A Nanobody on a GNAT-Family Acetyltransferase, Worked Through Edit by Edit

The target is a GNAT-family acetyltransferase from the Terrabacteria group, and the sequence shown may be one domain of it. Enzymes of this family typically move an acetyl group from acetyl-CoA onto another molecule.

Target sequence: MFLFFNHFDTIAGHPLTLKIIEKNPGDQQAIPFYYYNILLSGSDQPIGKISLRVGHNFHSYYNGNIGYEIDLAHRGHHYAAAACQMLFPLAKAHGMEYLDITCDEDNIASYKTLERLGVELLEICTPPQSYCYWNETIQPHRIYRLKLQ

The binder is a nanobody, a single antibody domain that reaches its target mainly through three loops, CDR1, CDR2 and CDR3. Its residues are numbered straight along the chain, not by an antibody scheme.

Starting nanobody: QVQLVESGGGLVQPGGSLRLSCAASGFNVRLYRMAWFRQAPGKEREGVSWLDWSTGETTYVDSVKDRFTISRHNANNTVYLQMNMLKPEDTAIYYCAAGPPFFNSKRRSRYPYWGQGTQVTVSS

Co-folded model of the target and the binder:
């Protein structure tokens, strides 16, 4: 039984606030996750979404522990990197020692955003057929790791 | 085994409405982003609308915004696309798809699971 922390339901900061949308225990393949709206602090309008998947399994290496989308109008302000950093205390509270973060090989804007966090590129690879989201047209993933201290 | 079965397509006059359904089975829909794609004759299959099942968050391409609504029914694992104010350019085969949530997952290539499609024709 996975135990979620309620005191992270709102993660306040500047310029961003994260507000919880859902806590999901996952299943046999998908590890538990928190899912947040990203807001500019002082606004109730979301500018994006971010998730933290807690733990590691075969599939999370290719899925990543962090997933995010920033609305097009708000890109170019390093908000994705900032939102990722705001989740570090939550990840540490769950005892995580690192976060895997992935993007498609050709998503230059995504990995430039991640560089601000000090990520290490582990590999560029096509996930194997045993990966839960594998399909015949699957593209290579860039797989990054961020060590948590 | 994963199955996605679309229904509800048909012939409709401009300005009319249709509601498409996609019944999902064989996987835990709560862990997926569901999507509607469409393919007009001679064109590439393109995304129309997306729904993250777990959160209910929805996204639309600009050309259908305010006319189409994606929704879900949790008890029967069904995704819907309500299409209002239909135009001739909405004529296409509409496909239901399921793929990874929370990533840059609007691209067709991210979707492992597809239905067989349902034809929507908008003409007088």
């Amino acid at each position: 039984m996975f135990l979620f922390f309620n005191h992270f339901d709102t993660i306040a900061g500047h310029p961003l606030t994260l507000k919880i949308i859902e806590k999901n225990p996952g299943d046999q393949q998908a590890i538990p996750f928190y899912y947040y709206n990203i807001l500019l602090s002082g606004s109730d309008q979301p500018i994006g979404k971010i998730s933290l998947r807690v733990g590691h399994n075969f599939h999370s290496y290719y899925n990543g522990n962090i997933g995010y989308e920033i609305d097009l109008a708000h890109r170019g302000h390093h908000y994705a990197a900032a939102a990722c950093q705001m989740l570090f205390p939550l990840a540490k509270a769950h005892g995580m020692e690192y976060l895997d973060i992935t993007c498609d090989e050709d998503n230059i804007a995504s990995y430039k955003t991640l560089e601000r966090l000090g990520v290490e590129l582990l590999e560029i690879c096509t996930p194997p057929q045993s990966y839960c989201y594998w399909n015949e047209t699957i593209q290579p993933h860039r797989i990054y790791r961020l060590k948590l201290q | 085994q994963v199955q996605l079965v679309e229904s509800g397509g048909g012939l409709v006059q401009p300005g009319g409405s249709l509601r498409l359904s996609c019944a999902a089975s064989g996987f835990n829909v709560r862990l997926y982003r569901m999507a509607w794609f469409r393919q007009a004759p001679g064109k590439e299959r393109e995304g129309v609308s997306w729904l993250d099942w777990s959160t209910g968050e929805t996204t639309y391409v600009d050309s259908v915004k305010d006319r189409f609504t994606i929704s879900r029914h949790n008890a029967n694992n069904t995704v819907y696309l309500q299409m209002n104010m239909l135009k001739p350019e909405d004529t296409a085969i509409y496909y239901c798809a399921a793929g990874p949530p929370f990533f840059n997952s609007k691209r067709r290539s991210r979707y492992p699971y597809w239905g067989q499609g349902t034809q929507v024709t908008v003409s007088s």

Every structure and every binding outcome here is computed, not measured, so whether any of these designs really binds is unknown.

In the starting model, CDR1 places Leu31 against the target's Gly26 and Asp27, Tyr32 against its Tyr133, and Arg33 in a salt bridge with its Glu69. In CDR2, Asp52 hydrogen-bonds to the target's Tyr35, Ser54 to its Glu22, and Glu57 pairs with its Lys49. CDR3 does the most: Phe102 lies against the target's Phe33, Tyr35 and Ser51, Phe103 against its Asn63 and Gly67, and Pro100 and Pro112 against its Tyr133. Arg107 and Arg110 add salt bridges to a patch of acid on the target, Asp104 and Asp106.

Each round makes one or two edits to the baseline, which is the best design so far. An edit is carried forward only if the new design is predicted to do better. Try to guess each answer before reading it.

Q: Does Y113E weaken or strengthen binding to the target?

A: It weakens, by prediction, and the baseline stays as it is. Tyr113 sits late in CDR3, where it only grazes the target's Cys132. The Glu that replaces it has no reliably modelled position. A likely reason is that a charged side chain gains nothing beside Cys132 to repay the loss of the aromatic ring.

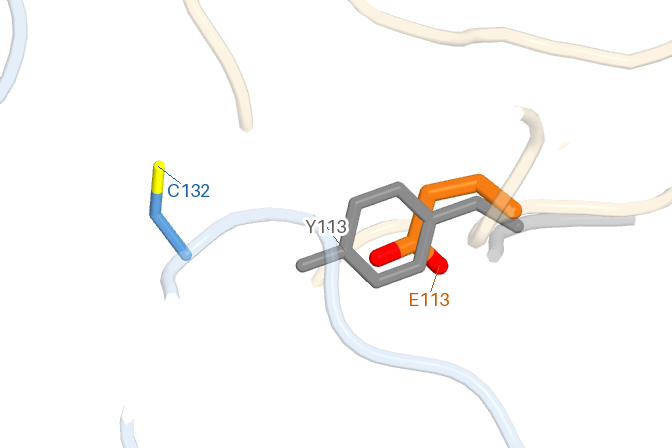
Y113E beside the target's Cys132, with the old side chain in gray, the new one in orange and the target residue in blue. In every panel, a dashed line is a polar contact in that particular model; some don't hold up in repeat predictions, and the text doesn't count them.

Q: Explain how L31M + F103H changes binding to the target.

A: It leaves predicted binding about as it was, so the baseline is kept. In CDR1, Leu31 rests on the target's Gly26 and Asp27, while Met31 rests on Asn24 and Gly26. In CDR3, Phe103 gives up its place against Asn63 and Gly67, and His103 makes only faint contact with Tyr68 and Glu69. Thr55 also gains contact with Glu22. Perhaps the small gains and losses cancel, but the two edits came together and can't be judged apart.

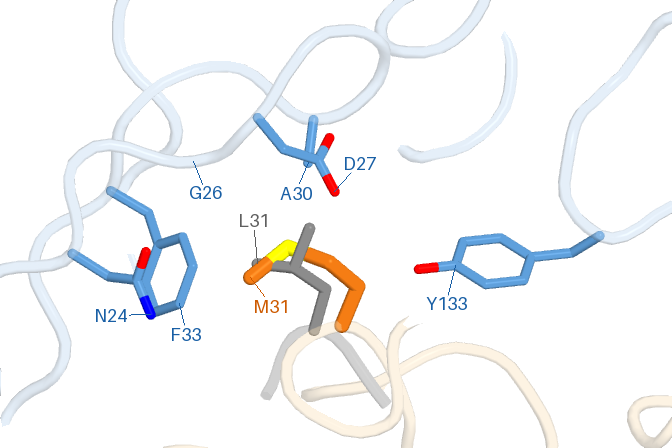
L31M, with the target's Asn24, Gly26, Asp27, Ala30, Phe33 and Tyr133.

Q: Should I prioritize Y113L when choosing which binders to make?

A: No particular reason to; predicted binding is about unchanged and the baseline stands. Leu113 loses the slight touch on the target's Cys132 and finds no lasting contact of its own. Elsewhere, Lys106 picks up a salt bridge with the target's Glu69. Since Leu and Glu both lose the Cys132 contact but only Glu is predicted to hurt, the charge may matter more here than the missing ring.

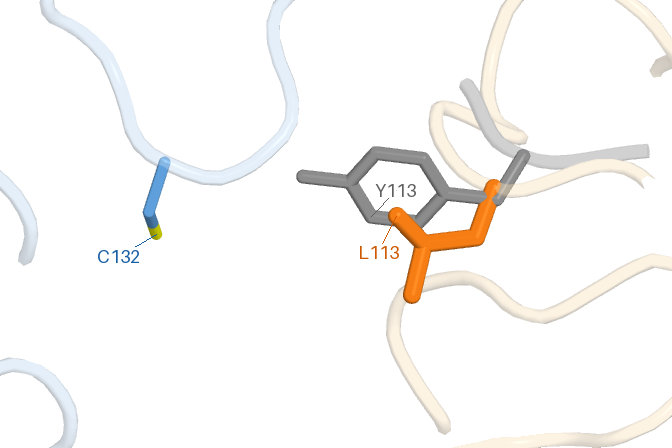
Y113L beside the target's Cys132.

Q: Would you expect L31I + F103T to loosen this binder's hold on the target?

A: No, the predicted hold is about the same, and the baseline doesn't change. Ile31 keeps the contact with the target's Asp27 and trades Gly26 for Phe33. Thr103, much smaller than Phe, only brushes Tyr68 and Glu69. Ile is as greasy as Leu, which may be why CDR1 takes the swap calmly, though this round can't separate the two edits.

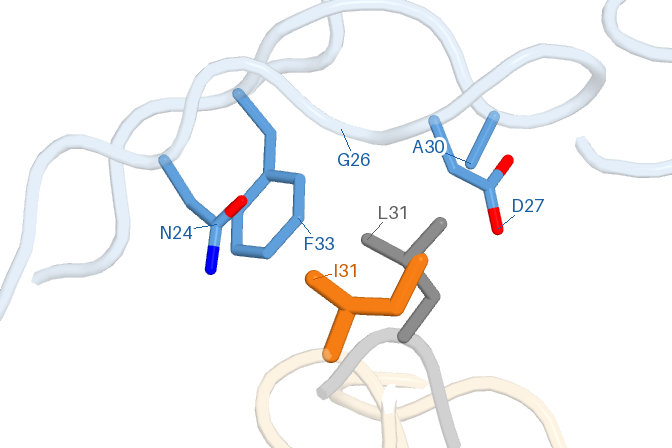
L31I, with the target's Asn24, Gly26, Asp27, Ala30 and Phe33.

Q: Does P101K weaken or strengthen binding to the target?

A: It strengthens, and the predicted gain is large. P101K joins the baseline. Pro101, in CDR3, contributes a hydrogen bond from its backbone to the target's Arg53, while its side chain offers no charge. Lys101 instead forms a salt bridge with the target's Glu22. The likely reason is simple: a positive side chain now meets a negative one.

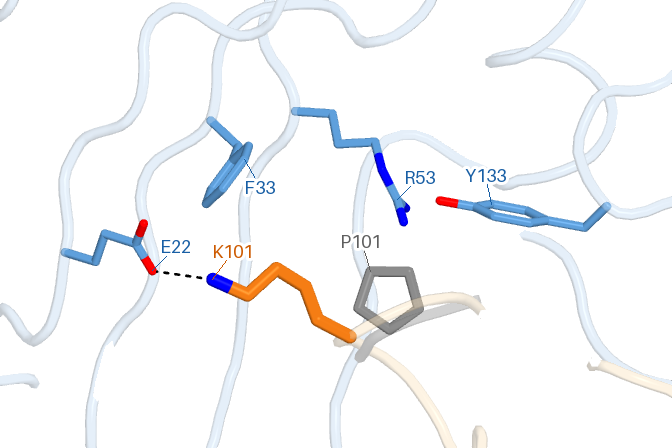
P101K, with the target's Glu22, Phe33, Arg53 and Tyr133.

Q: Explain how R107K changes binding to the target.

A: It makes little predicted difference, and the baseline keeps Arg107. That Arg, in CDR3, bridges both Asp104 and Asp106 on the target; Lys107 holds only Asp106. Ser109 gains a contact with the target's Ile138. Keeping the positive charge next to acidic residues probably accounts for the steady result.

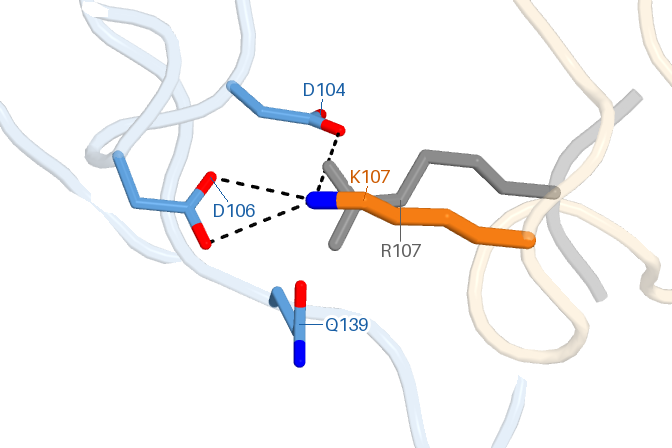
R107K, with the target's Asp104, Asp106 and Gln139.

Q: Should I prioritize R108Y when choosing which binders to make?

A: There is no particular reason to, since predicted binding hardly moves. Arg108 stays in the baseline. It makes only light contact with the target's Thr137, and Tyr108 lies more fully against the same residue. Asn104 also gains a hydrogen bond to Glu69. These additions look helpful on paper, yet the prediction doesn't reward them, and the contacts don't say why.

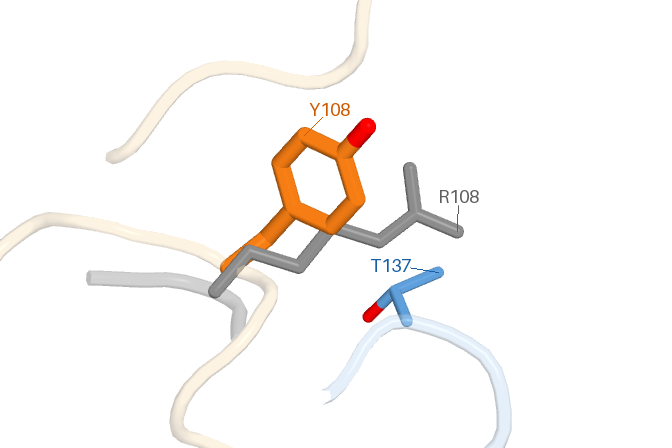
R108Y beside the target's Thr137.

Q: Would you expect S54P to loosen this binder's hold on the target?

A: Yes, it is predicted to loosen, and the baseline retains Ser54. This CDR2 residue hydrogen-bonds to the target's Glu22. Pro54 still rests against Glu22, but its side chain can't form a hydrogen bond. Losing that polar partner for a charged residue is the probable cause.

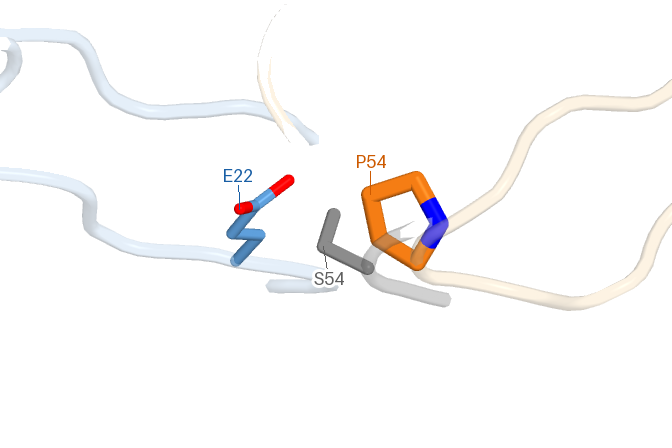
S54P beside the target's Glu22.

Q: Does L31V weaken or strengthen binding to the target?

A: It strengthens, by prediction, and L31V enters the baseline. In the current model Leu31 touches only the target's Phe33, whereas Val31 reaches Gly26, Asp27 and Phe33. Nearby, Arg30 gains a backbone hydrogen bond to Asn24 and Arg33 a hydrogen bond to Tyr35, while Thr55 and Phe102 give up some contacts. The shorter side chain may simply fit this spot more closely. Met and Ile gave no such gain earlier, but each came with an edit at 103, on an older baseline.

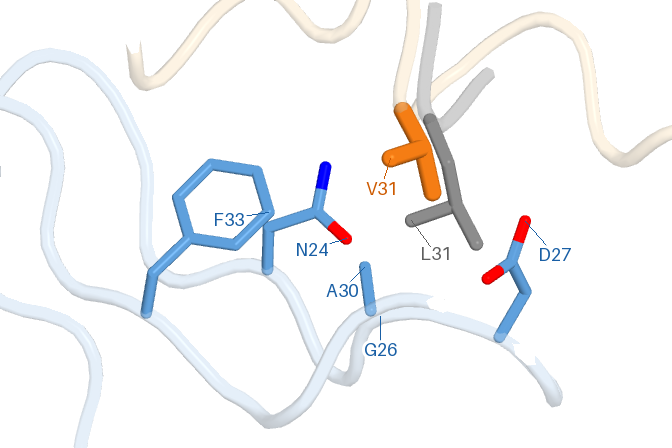
L31V, with the target's Asn24, Gly26, Asp27, Ala30 and Phe33.

Q: Explain how P112A changes binding to the target.

A: It erodes predicted binding badly, so Pro112 remains in the baseline. Both Pro112 and Ala112, near the end of CDR3, lie against the target's Tyr133. Other contacts reshuffle: Arg33 regains its salt bridge with Glu69, while Arg30 loses its backbone hydrogen bond to Asn24. The listed contacts don't explain so large a drop; Ala's smaller surface against the Tyr ring may be part of it.

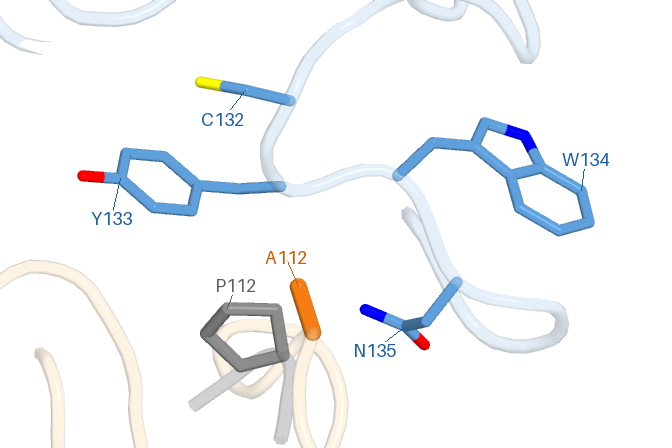
P112A, with the target's Cys132, Tyr133, Trp134 and Asn135.

Q: Should I prioritize R33I when choosing which binders to make?

A: No particular reason to; the prediction is about level, and Arg33 stays in the baseline. Ile33 loses the hydrogen bond to the target's Tyr35 and makes no lasting contact. Asp52, from CDR2, now hydrogen-bonds to that same Tyr35, which may make up for it. Lys101 loses its salt bridge with Glu22 in this model, yet the overall prediction holds.

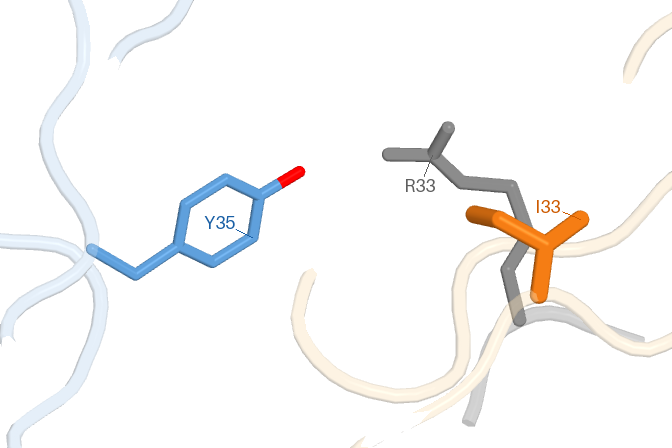
R33I beside the target's Tyr35.

Q: Would you expect Y32H to loosen this binder's hold on the target?

A: Yes, by a wide margin in the prediction, and the baseline keeps Tyr32. This CDR1 residue both hydrogen-bonds to the target's Tyr133 and lies against it. His32 turns up against Phe33 instead, and the whole binder settles differently. Arg30 gains a salt bridge with Asp27, but that doesn't rescue the design. Losing the partnership with Tyr133 is the likeliest reason.

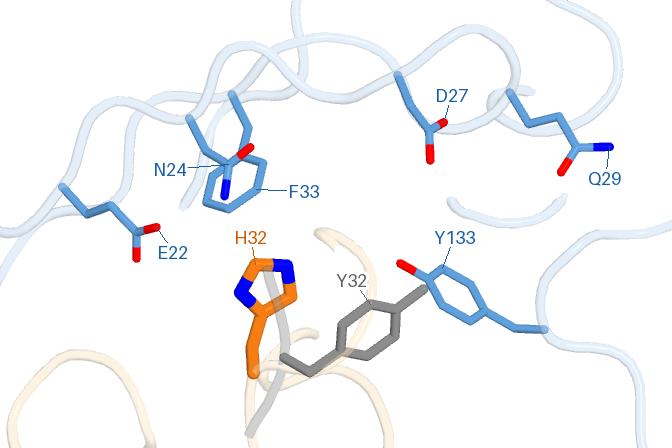
Y32H, with the target's Glu22, Asn24, Asp27, Gln29, Phe33 and Tyr133.

Q: Does F102H weaken or strengthen binding to the target?

A: It weakens, by prediction, and Phe102 stays in the baseline. This CDR3 side chain lies among the target's Ala30, Phe33, Arg53, Asn63 and Tyr133, and the residue's backbone hydrogen-bonds to Ser51 and Arg53. His102 keeps only slight contact with Arg53 and Asn63. Its smaller, more polar ring probably covers this partly greasy surface less well.

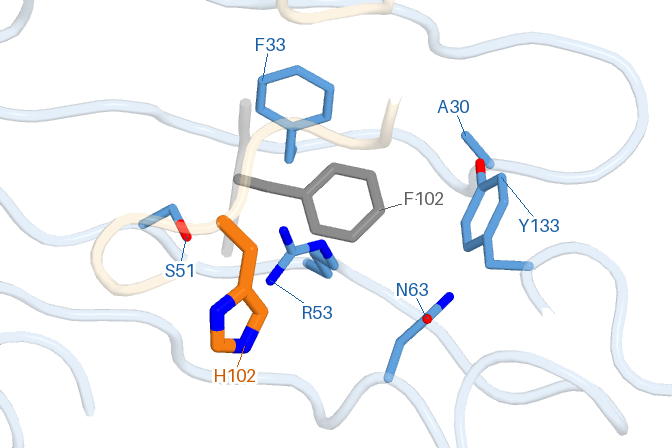
F102H, with the target's Ala30, Phe33, Ser51, Arg53, Asn63 and Tyr133.

Q: Explain how Y32R changes binding to the target.

A: It sharply cuts predicted binding, and the baseline is untouched. Arg32 forms a salt bridge with the target's Glu22, but the contacts with Tyr133 vanish and the binder again shifts its position. As with His, what goes missing is Tyr32's pairing with Tyr133, and a new salt bridge apparently doesn't pay for it.

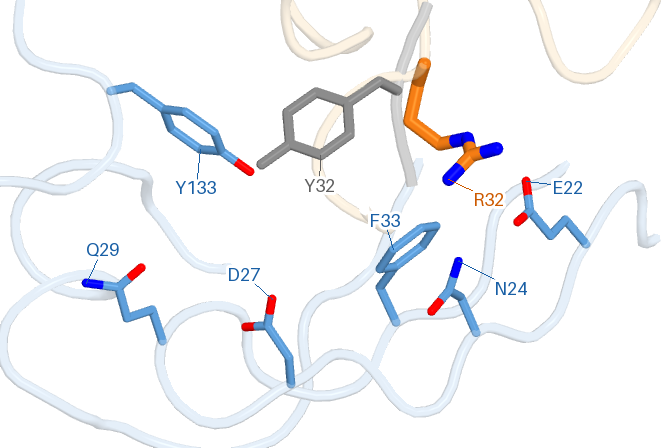
Y32R, with the target's Glu22, Asn24, Asp27, Gln29, Phe33 and Tyr133.

Q: Should I prioritize N104P + R108E when choosing which binders to make?

A: Yes, prioritize the pair; predicted binding rises, and both edits join the baseline. Asn104 hydrogen-bonds to the target's Tyr35 and the backbone of Gly67 and lies against Tyr68, while Pro104 rests on Glu69. Arg108 sits against Thr137, which Glu108 only skims. Several hydrogen bonds disappear, so the contacts don't explain the gain. Nor can the credit be assigned to either edit.

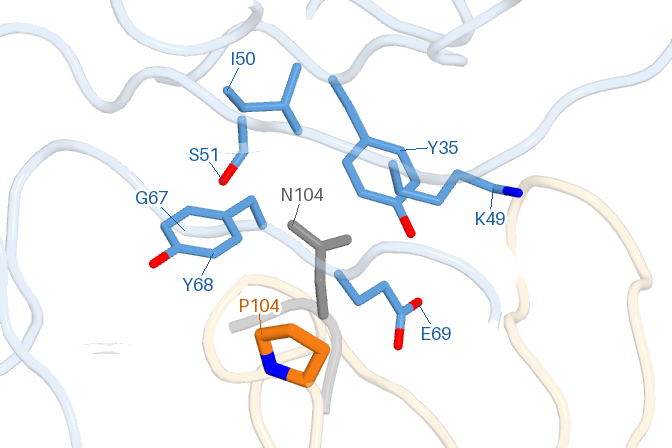
N104P, with the target's Tyr35, Lys49, Ile50, Ser51, Gly67, Tyr68 and Glu69.

The best design overall is therefore the one carrying P101K, L31V, N104P and R108E, predicted to bind far better than the starting nanobody.

Final nanobody: QVQLVESGGGLVQPGGSLRLSCAASGFNVRVYRMAWFRQAPGKEREGVSWLDWSTGETTYVDSVKDRFTISRHNANNTVYLQMNMLKPEDTAIYYCAAGPKFFPSKRESRYPYWGQGTQVTVSS

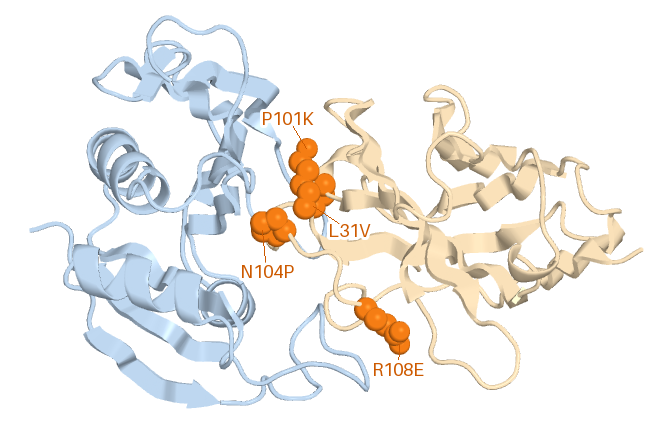
The whole final complex, target in pale blue and binder in pale orange, with the side chains that differ from the start shown as orange spheres.

What does this target want from a binder? The predictions favor a Tyr at position 32, set against the target's Tyr133; His and Arg there both cost a great deal. They favor Pro at 112, facing the same Tyr133, over Ala. At 102 they favor a large, greasy aromatic, Phe rather than His, to cover the surface around Phe33.

The target's Glu22 wants polar or positive company: Lys at 101 gives the clearest single gain, and Ser at 54 does better than Pro. At 31, a compact greasy side chain such as Val is favored, while Met and Ile look neutral, though only in paired edits. Beside the acidic Asp104 and Asp106, position 107 accepts either Arg or Lys.

Some positions are forgiving. Arg33 can become Ile, and Tyr113 can become Leu, with little predicted change, but a negative charge at 113 is best avoided. Position 103 tolerated His and Thr, again only in paired edits. Pro104 with Glu108 is favored as a pair, and testing each alone would show which one matters. Asp52, Glu57 and Arg110 make polar contacts in the final model but were never varied, so their importance remains open.